Side-chain swaps in a minibinder for a putative pterin-4-alpha-carbinolamine dehydratase

A phenylalanine on the target's N-terminal helix lay at the centre of the site, surrounded by side chains from two binder helices. The target was a putative bacterial pterin-4-alpha-carbinolamine dehydratase, and the binder was a 91-residue miniprotein that also paired its first strand with a target strand. All structures and changes in binding described here came from computation, not measurement.

Target sequence: MLLHEIAKFRLHQFITLMWAEVDSKLTRTFQFSNFVEAWGFMTKVALLAEKMNHHPEWSNVYNKVEIHLTTHDSGNTVTNKDRELALAIDRLLM

Starting binder: DSVTFFVSPENLPRVIALAREFLADIQEAIDSGKLSPEEKEEILELLIEFRSYLRAILRSTGGAEDAEDREELRRLIRDAEDRIEEVIASQ

This is the structural model for those sequences.
Amino acid sequence: MLLHEIAKFRLHQFITLMWAEVDSKLTRTFQFSNFVEAWGFMTKVALLAEKMNHHPEWSNVYNKVEIHLTTHDSGNTVTNKDRELALAIDRLLM
Amino acid sequence: DSVTFFVSPENLPRVIALAREFLADIQEAIDSGKLSPEEKEEILELLIEFRSYLRAILRSTGGAEDAEDREELRRLIRDAEDRIEEVIASQ
Repeated sequence: MLLHEIAKFRLHQFITLMWAEVDSKLTRTFQFSNFVEAWGFMTKVALLAEKMNHHPEWSNVYNKVEIHLTTHDSGNTVTNKDRELALAIDRLLM
Repeated sequence: DSVTFFVSPENLPRVIALAREFLADIQEAIDSGKLSPEEKEEILELLIEFRSYLRAILRSTGGAEDAEDREELRRLIRDAEDRIEEVIASQ
């Protein structure tokens, strides 16, 4: 593999650790070993969302989970509620 | 150039570690002396994109408890700029 392709892979790894603000939503994609791990993660996120009374827009395809966080009451913008849920979600992976 | 990130405190050390690894990989590629003109352009694009991401992360961090990480982010930005200049000069 060419050295610059290794760097490209590294840049991708770097990006996947963060929530990016895209179209006024905090967005992150998570990838797991299999569907069961993805589903378990989603179940934990659902409980967090209900506890915090703040719910994501999200999708799942097999081992991938895509999560989008925004606050509808603020005119569909990113607020501290979104950041607090994002932090709680990240803590599930520790 | 206006990407905005949220980086949880738990992930920031790993983000910094990966940023260091990226720059090391880039430096190794430059030092090889074997990059084609096309590969140099690809490296330059990666560096510019990486620099914009580091700047976005720095903008998302604040407060005294982040001071060491913020200083490291500034150092990494300077390192990226140095690599950009090095690649441009080699073209």

Each candidate was made from the parent sequence, the best design up to that point, and its swaps were carried forward only if predicted binding improved.

The first candidate carried V7L+P9M+E10T, which diminished predicted binding. In the binder, loop residue V7 had rested on target M18, while E10 in the first helix had touched target M94 and formed a salt bridge with R91. Neither replacement held a steady contact. M9 reached target V22, but the binder shifted and lost its backbone hydrogen bond to target E21, suggesting that disturbed strand pairing added to the cost.

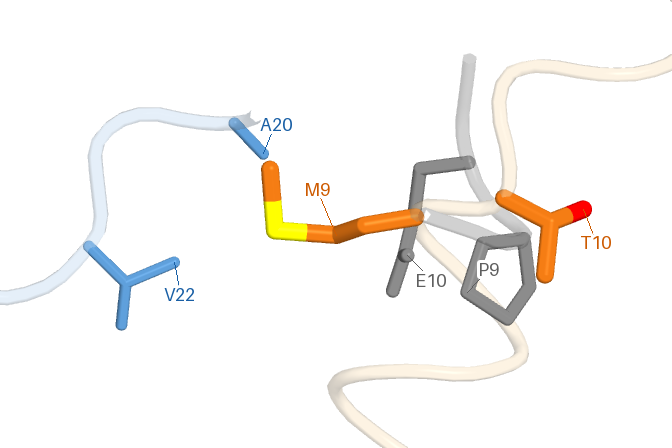
E10T and P9M near target A20 and V22, with the old binder laid onto the new pose; old side chains are gray, new ones orange and target residues blue. The close-ups each come from a single predicted structure, whose polar contacts are dashed; the text goes by what most predictions agree on, which may be fewer bonds.

For predicted binding, F5L+F6Y+R14H was detrimental. On the binder strand, L5 still met target M18 and A20. Y6 kept the backbone hydrogen bond to target W19 but lost L26 and L87, and H14 in the first helix only grazed target L17. A hydroxyl may suit the leucine-lined patch poorly, although F6Y was not tested alone.

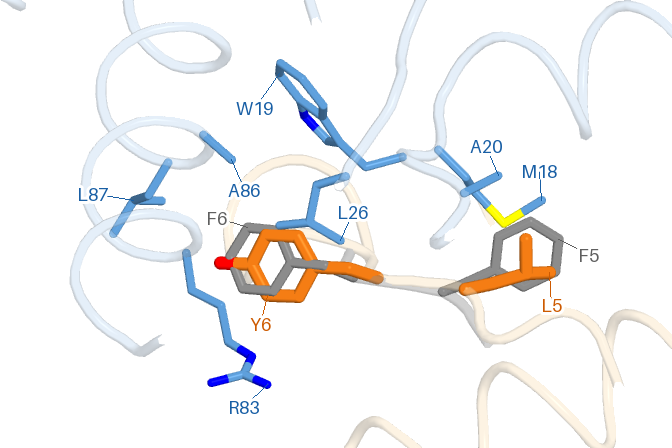
F6Y and F5L with target M18, W19, A20, L26 and L87.

With T4K+L46M, the binder was predicted to bind more readily, and this candidate became the parent sequence. K4 kept the strand's hydrogen bond to target E21 and also lay against that residue. In the second helix, L46 had touched target K8, whereas M46 spread over A7, K8 and L11. Either a flexible methionine fitting the helical surface or a positive charge beside a glutamate could explain the gain.

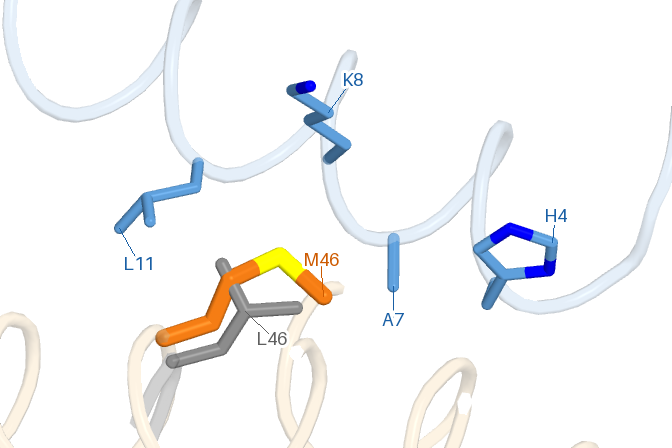
L46M with target H4, A7, K8 and L11.

With F6W+E10V+D25Y in place, the modelled binder fell far short of the parent sequence and could not be placed reliably on the target. The swaps removed the acidic partners of target R91 and R10 and enlarged the ring that had nestled among target W19, L26 and A86. Lost charge pairing and crowding were both plausible causes.

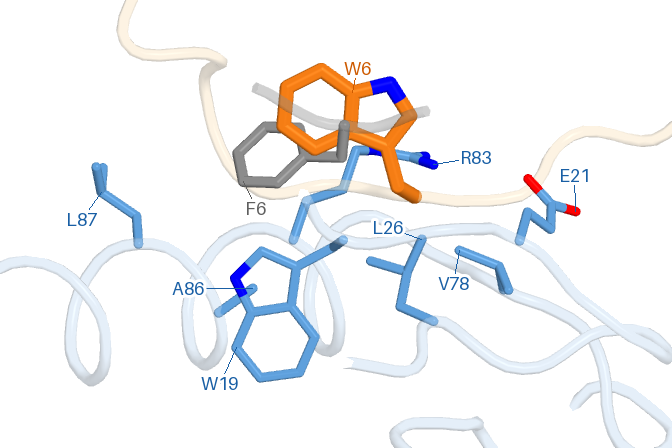
F6W laid onto the earlier pose, with target W19, L26, R83, A86 and L87.

The L18E+A29V candidate was predicted to be neither stronger nor weaker than the parent sequence. In the first helix, E18 gave up target Q13 and F14 and formed a salt bridge with R10, while binder E21 lost its own bridge to that arginine. V29 touched target H4 as well as L3. One ion pair seemed simply to have replaced another.

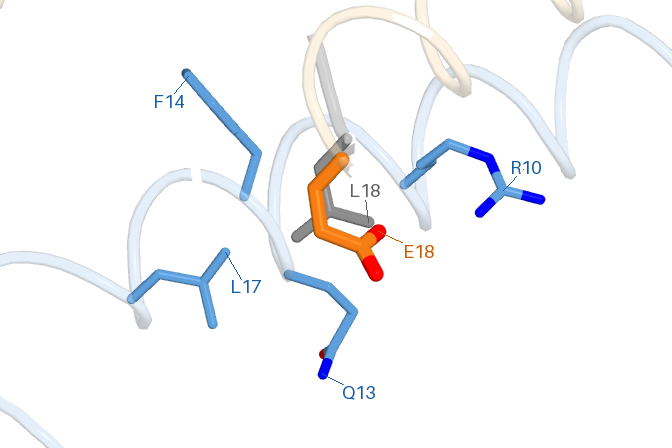
L18E with target R10, Q13, F14 and L17.

S8P+E21D was examined next and left computed binding unaffected. In the binder loop, proline traded the serine's hydrogen bond with target D90 for contact with L87. The shorter D21 still touched target R10 but formed no salt bridge. These polar contacts were either modest contributors or offset by the new packing.

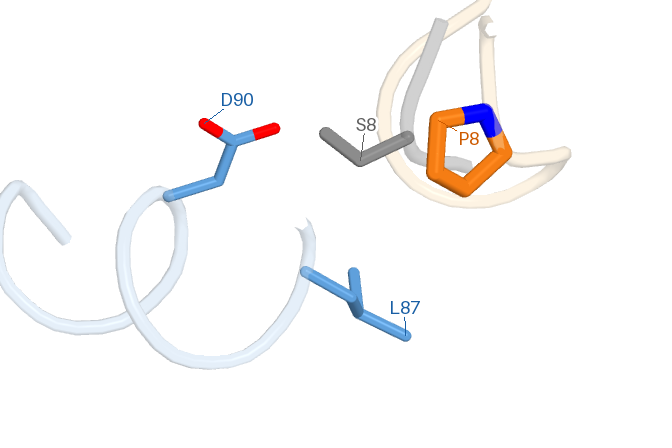
S8P with target L87 and D90.

For modelled binding, I57V was beneficial, and it entered the parent sequence. This second-helix isoleucine had touched target F14 and M18; valine, smaller by a carbon, kept only M18. The contacts did not explain the gain, though trimming the side chain may have eased crowding.

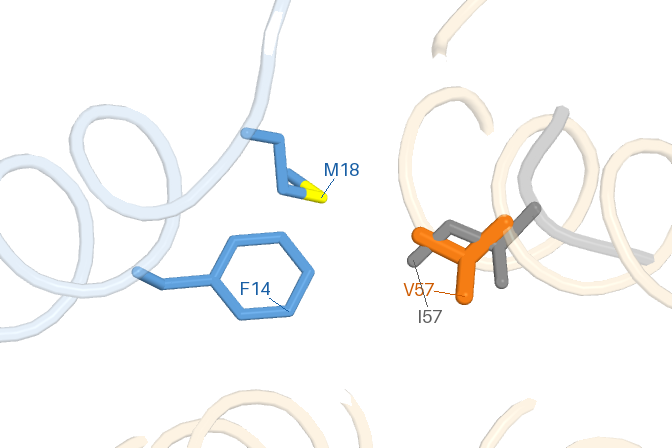
I57V with target F14 and M18.

Carrying L18A, the binder was expected to bind as before. The leucine had spanned target R10, Q13, F14 and L17, whereas alanine reached only F14. Together with the earlier glutamate swap, this suggested that binder position 18 mattered less than its broad footprint implied.

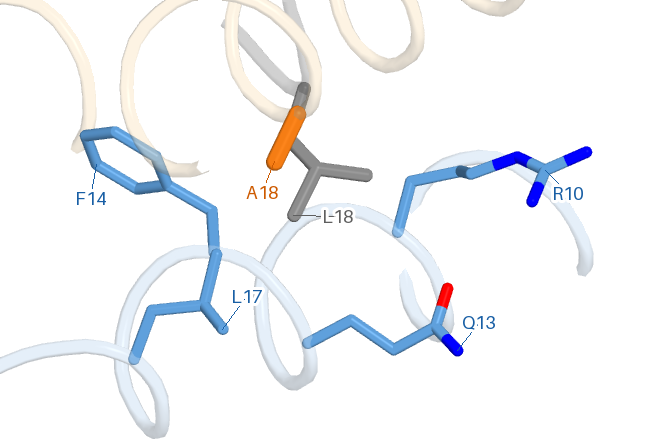
L18A with target R10, Q13, F14 and L17.

With S32V+E42Y in place, the binder matched the parent sequence in predicted binding. V32 in the first helix settled against target L3. Y42 in the second lay on target H4 and replaced a salt bridge to K8 with a hydrogen bond. Extra packing at this end of the site brought no evident net benefit.

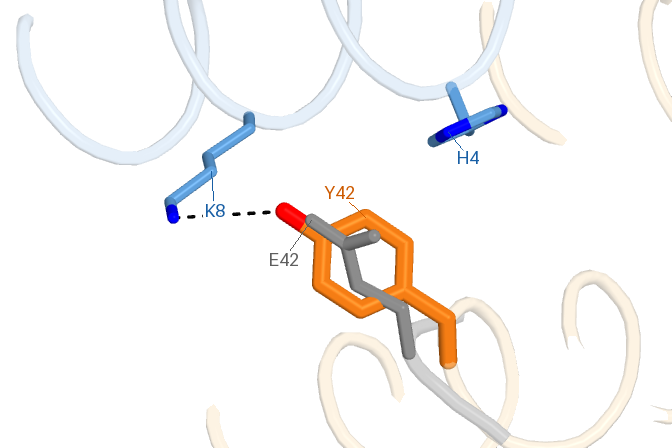
E42Y with target H4 and K8.

Built from the parent sequence, the F50A candidate was predicted to be the weaker binder. The second-helix ring had covered target L11 and F14, but alanine scarcely reached L11. This isolated swap probably left a gap in the hydrophobic centre, for which new contacts from binder M46 and E49 did not compensate.

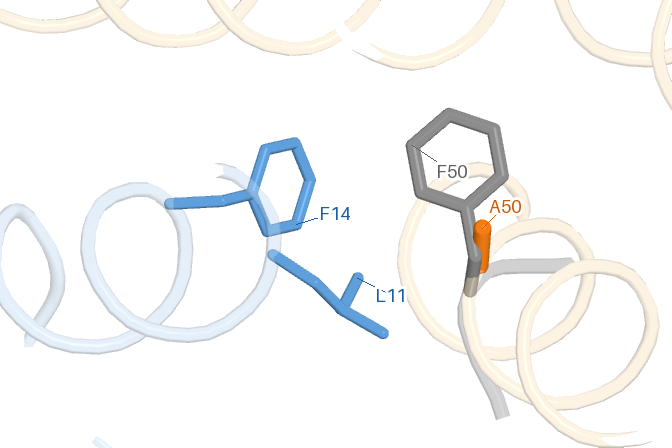
F50A with target L11 and F14.

When I26V was examined, computed binding was unaffected. The shorter first-helix side chain largely withdrew from target A7, while binder D25 gained contact with target I6. Close packing from position 26 therefore seemed dispensable.

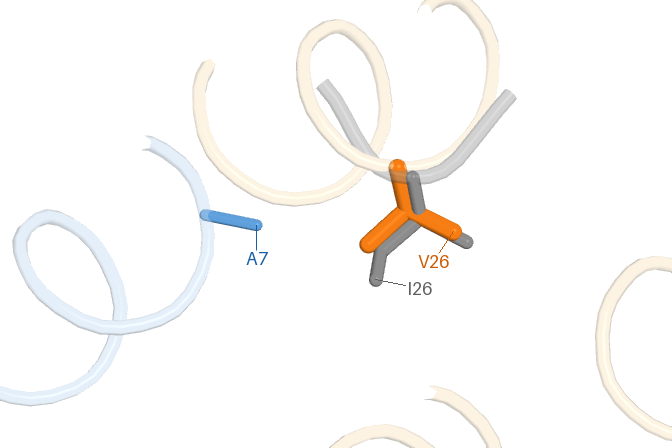
I26V with target A7.

For predicted binding, F6T+V7K+A29P was severely detrimental, and no reliable bound arrangement emerged. Threonine removed the ring beside target W19, lysine put a charge where valine had met target M18, and proline entered the binder's first helix, where it could not donate a backbone hydrogen bond. Any of these could have contributed.

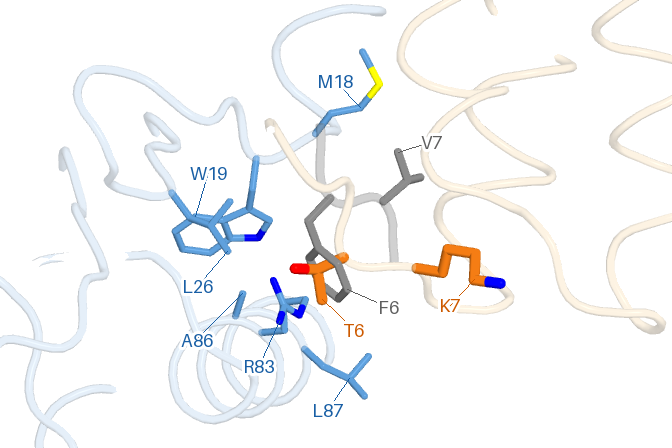
F6T and V7K laid onto the earlier pose, with target M18, W19, L26 and L87.

With F5Y+E21D+A29P, the binder was expected to bind far less readily. Y5 still met target M18 and A20, and P29 touched target L3, but the salt bridges from binder positions 21 and 4, to target R10 and E21 respectively, were lost. Because E21D had been tolerated earlier, helix strain from proline or poor burial of the tyrosine hydroxyl seemed likelier causes.

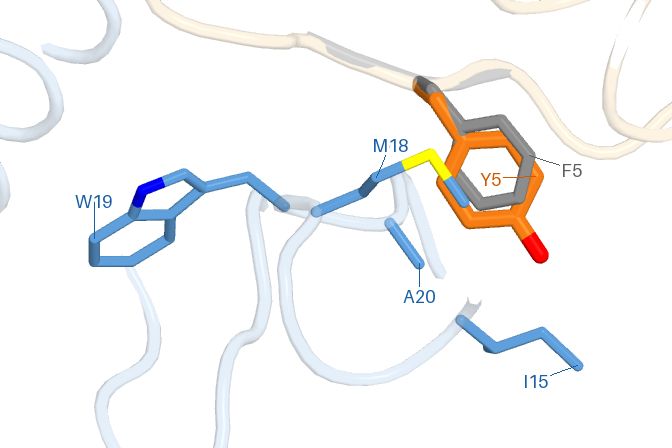
F5Y with target I15, M18, W19 and A20.

With F5L+D25F+A29R in place, the modelled binder appeared to equal the parent sequence. F25 in the first helix lay across target L3, I6, A7 and R10, perhaps repaying the lost R10 salt bridge with nonpolar contact, and R29 touched target L3. L5 again kept its contacts, which hinted that the loss in the second candidate had come from F6Y or R14H.

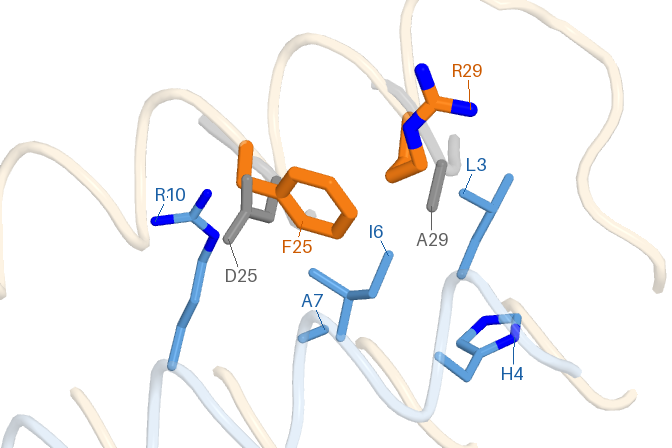
D25F and A29R with target L3, H4, I6, A7 and R10.

The N11M+Y53S candidate was computed to bind neither more strongly nor more weakly. M11 in the first helix exchanged a hydrogen bond to the backbone of target L17 for packing against L17, D90 and M94. S53 in the second helix kept target F14 but lost L11 and I15. A gain at one position may have masked a loss at the other.

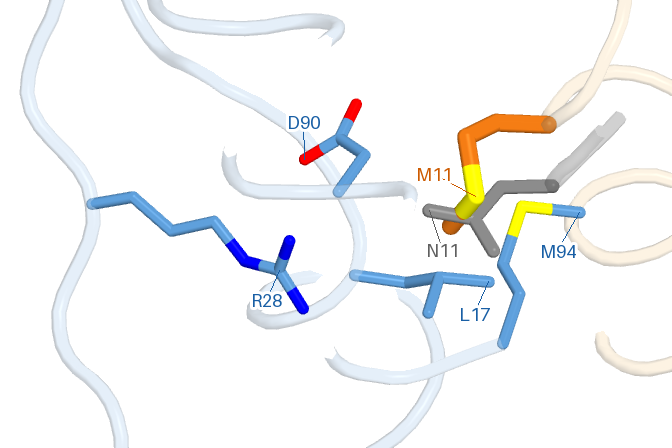
N11M with target L17, R28, D90 and M94.

K4M+R14M+I26W was then examined, and it diminished predicted binding. M4 preserved the backbone hydrogen bond to target E21 but lost the lysine's packing and salt bridge, while M14 still touched target L17. W26 found no stable partner, and binder F22 and D25 came away from target A7. Both the missing charge and the bulky indole were plausible causes.

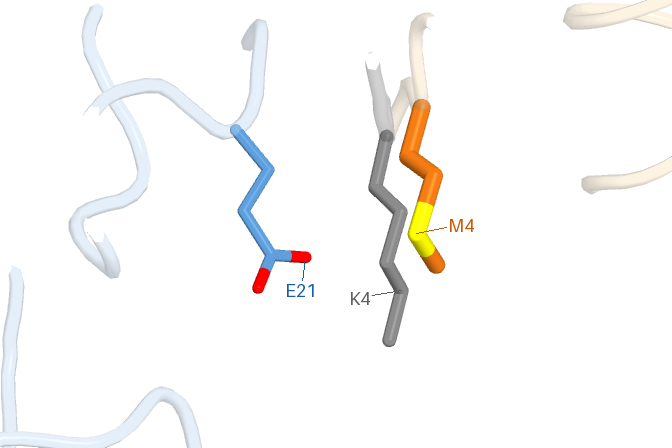
K4M with target E21.

For predicted binding, V3L+S8P+N11M was beneficial, and the swaps were kept. Binder L3, like the loop valine before it, made no lasting target contact. P8 lay against target L87 and M11 against target L17, D90 and M94, each replacing a hydrogen bond, and binder F5 gained target I15. S8P and N11M had each appeared in a neutral candidate, so they may have cooperated here or been freed of costly companions; a role for V3L could not be excluded.

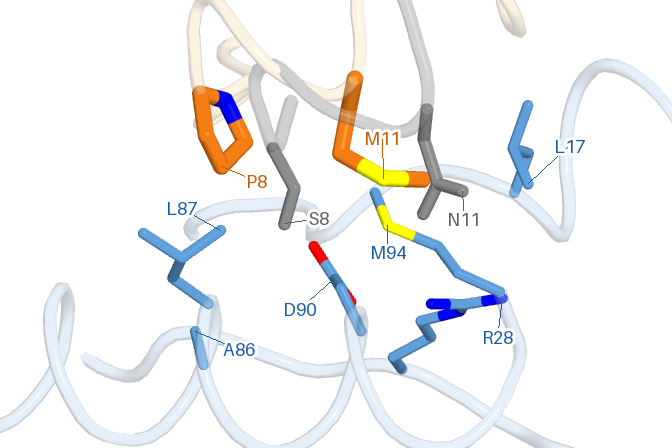
N11M and S8P with target L17, L87, D90 and M94.

The best design thus carried V3L+T4K+S8P+N11M+L46M+I57V. It was predicted to bind far better than the starting binder, through a confidently modelled interface.

Final binder: DSLKFFVPPEMLPRVIALAREFLADIQEAIDSGKLSPEEKEEILEMLIEFRSYLRAVLRSTGGAEDAEDREELRRLIRDAEDRIEEVIASQ

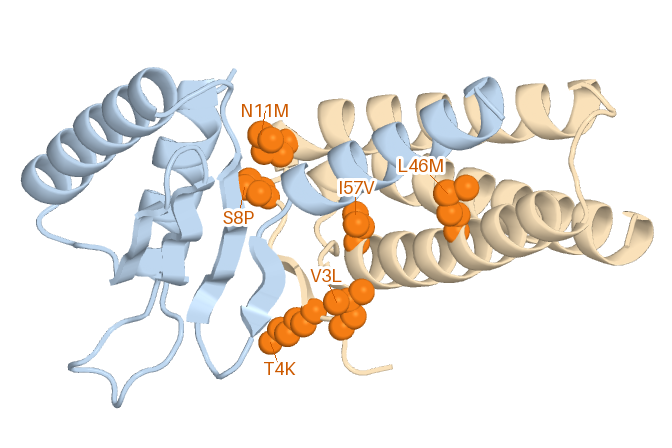
The final complex, with the target pale blue, the binder pale orange and side chains that differ from the start as orange spheres.

Overall, the predictions favored a binder that covered target L11, F14 and M18 with nonpolar side chains while pairing a strand with target W19 and E21. Single swaps gave the clearest guidance: a large ring at binder position 50, and valine over isoleucine at 57. Combined swaps supported, less directly, phenylalanine at 6, valine at 7, lysine at 4 facing target E21, and glutamate at 10 facing target R91. They also pointed to proline at loop position 8 and flexible methionines at 11 and 46.

Binder positions 18, 32 and 42 tolerated change, and individual salt bridges to target R10 appeared replaceable. The predictions disfavored emptying position 50, as well as combinations that altered binder F6, V7 or E10, placed tryptophan at 26, or put proline into the helix at 29.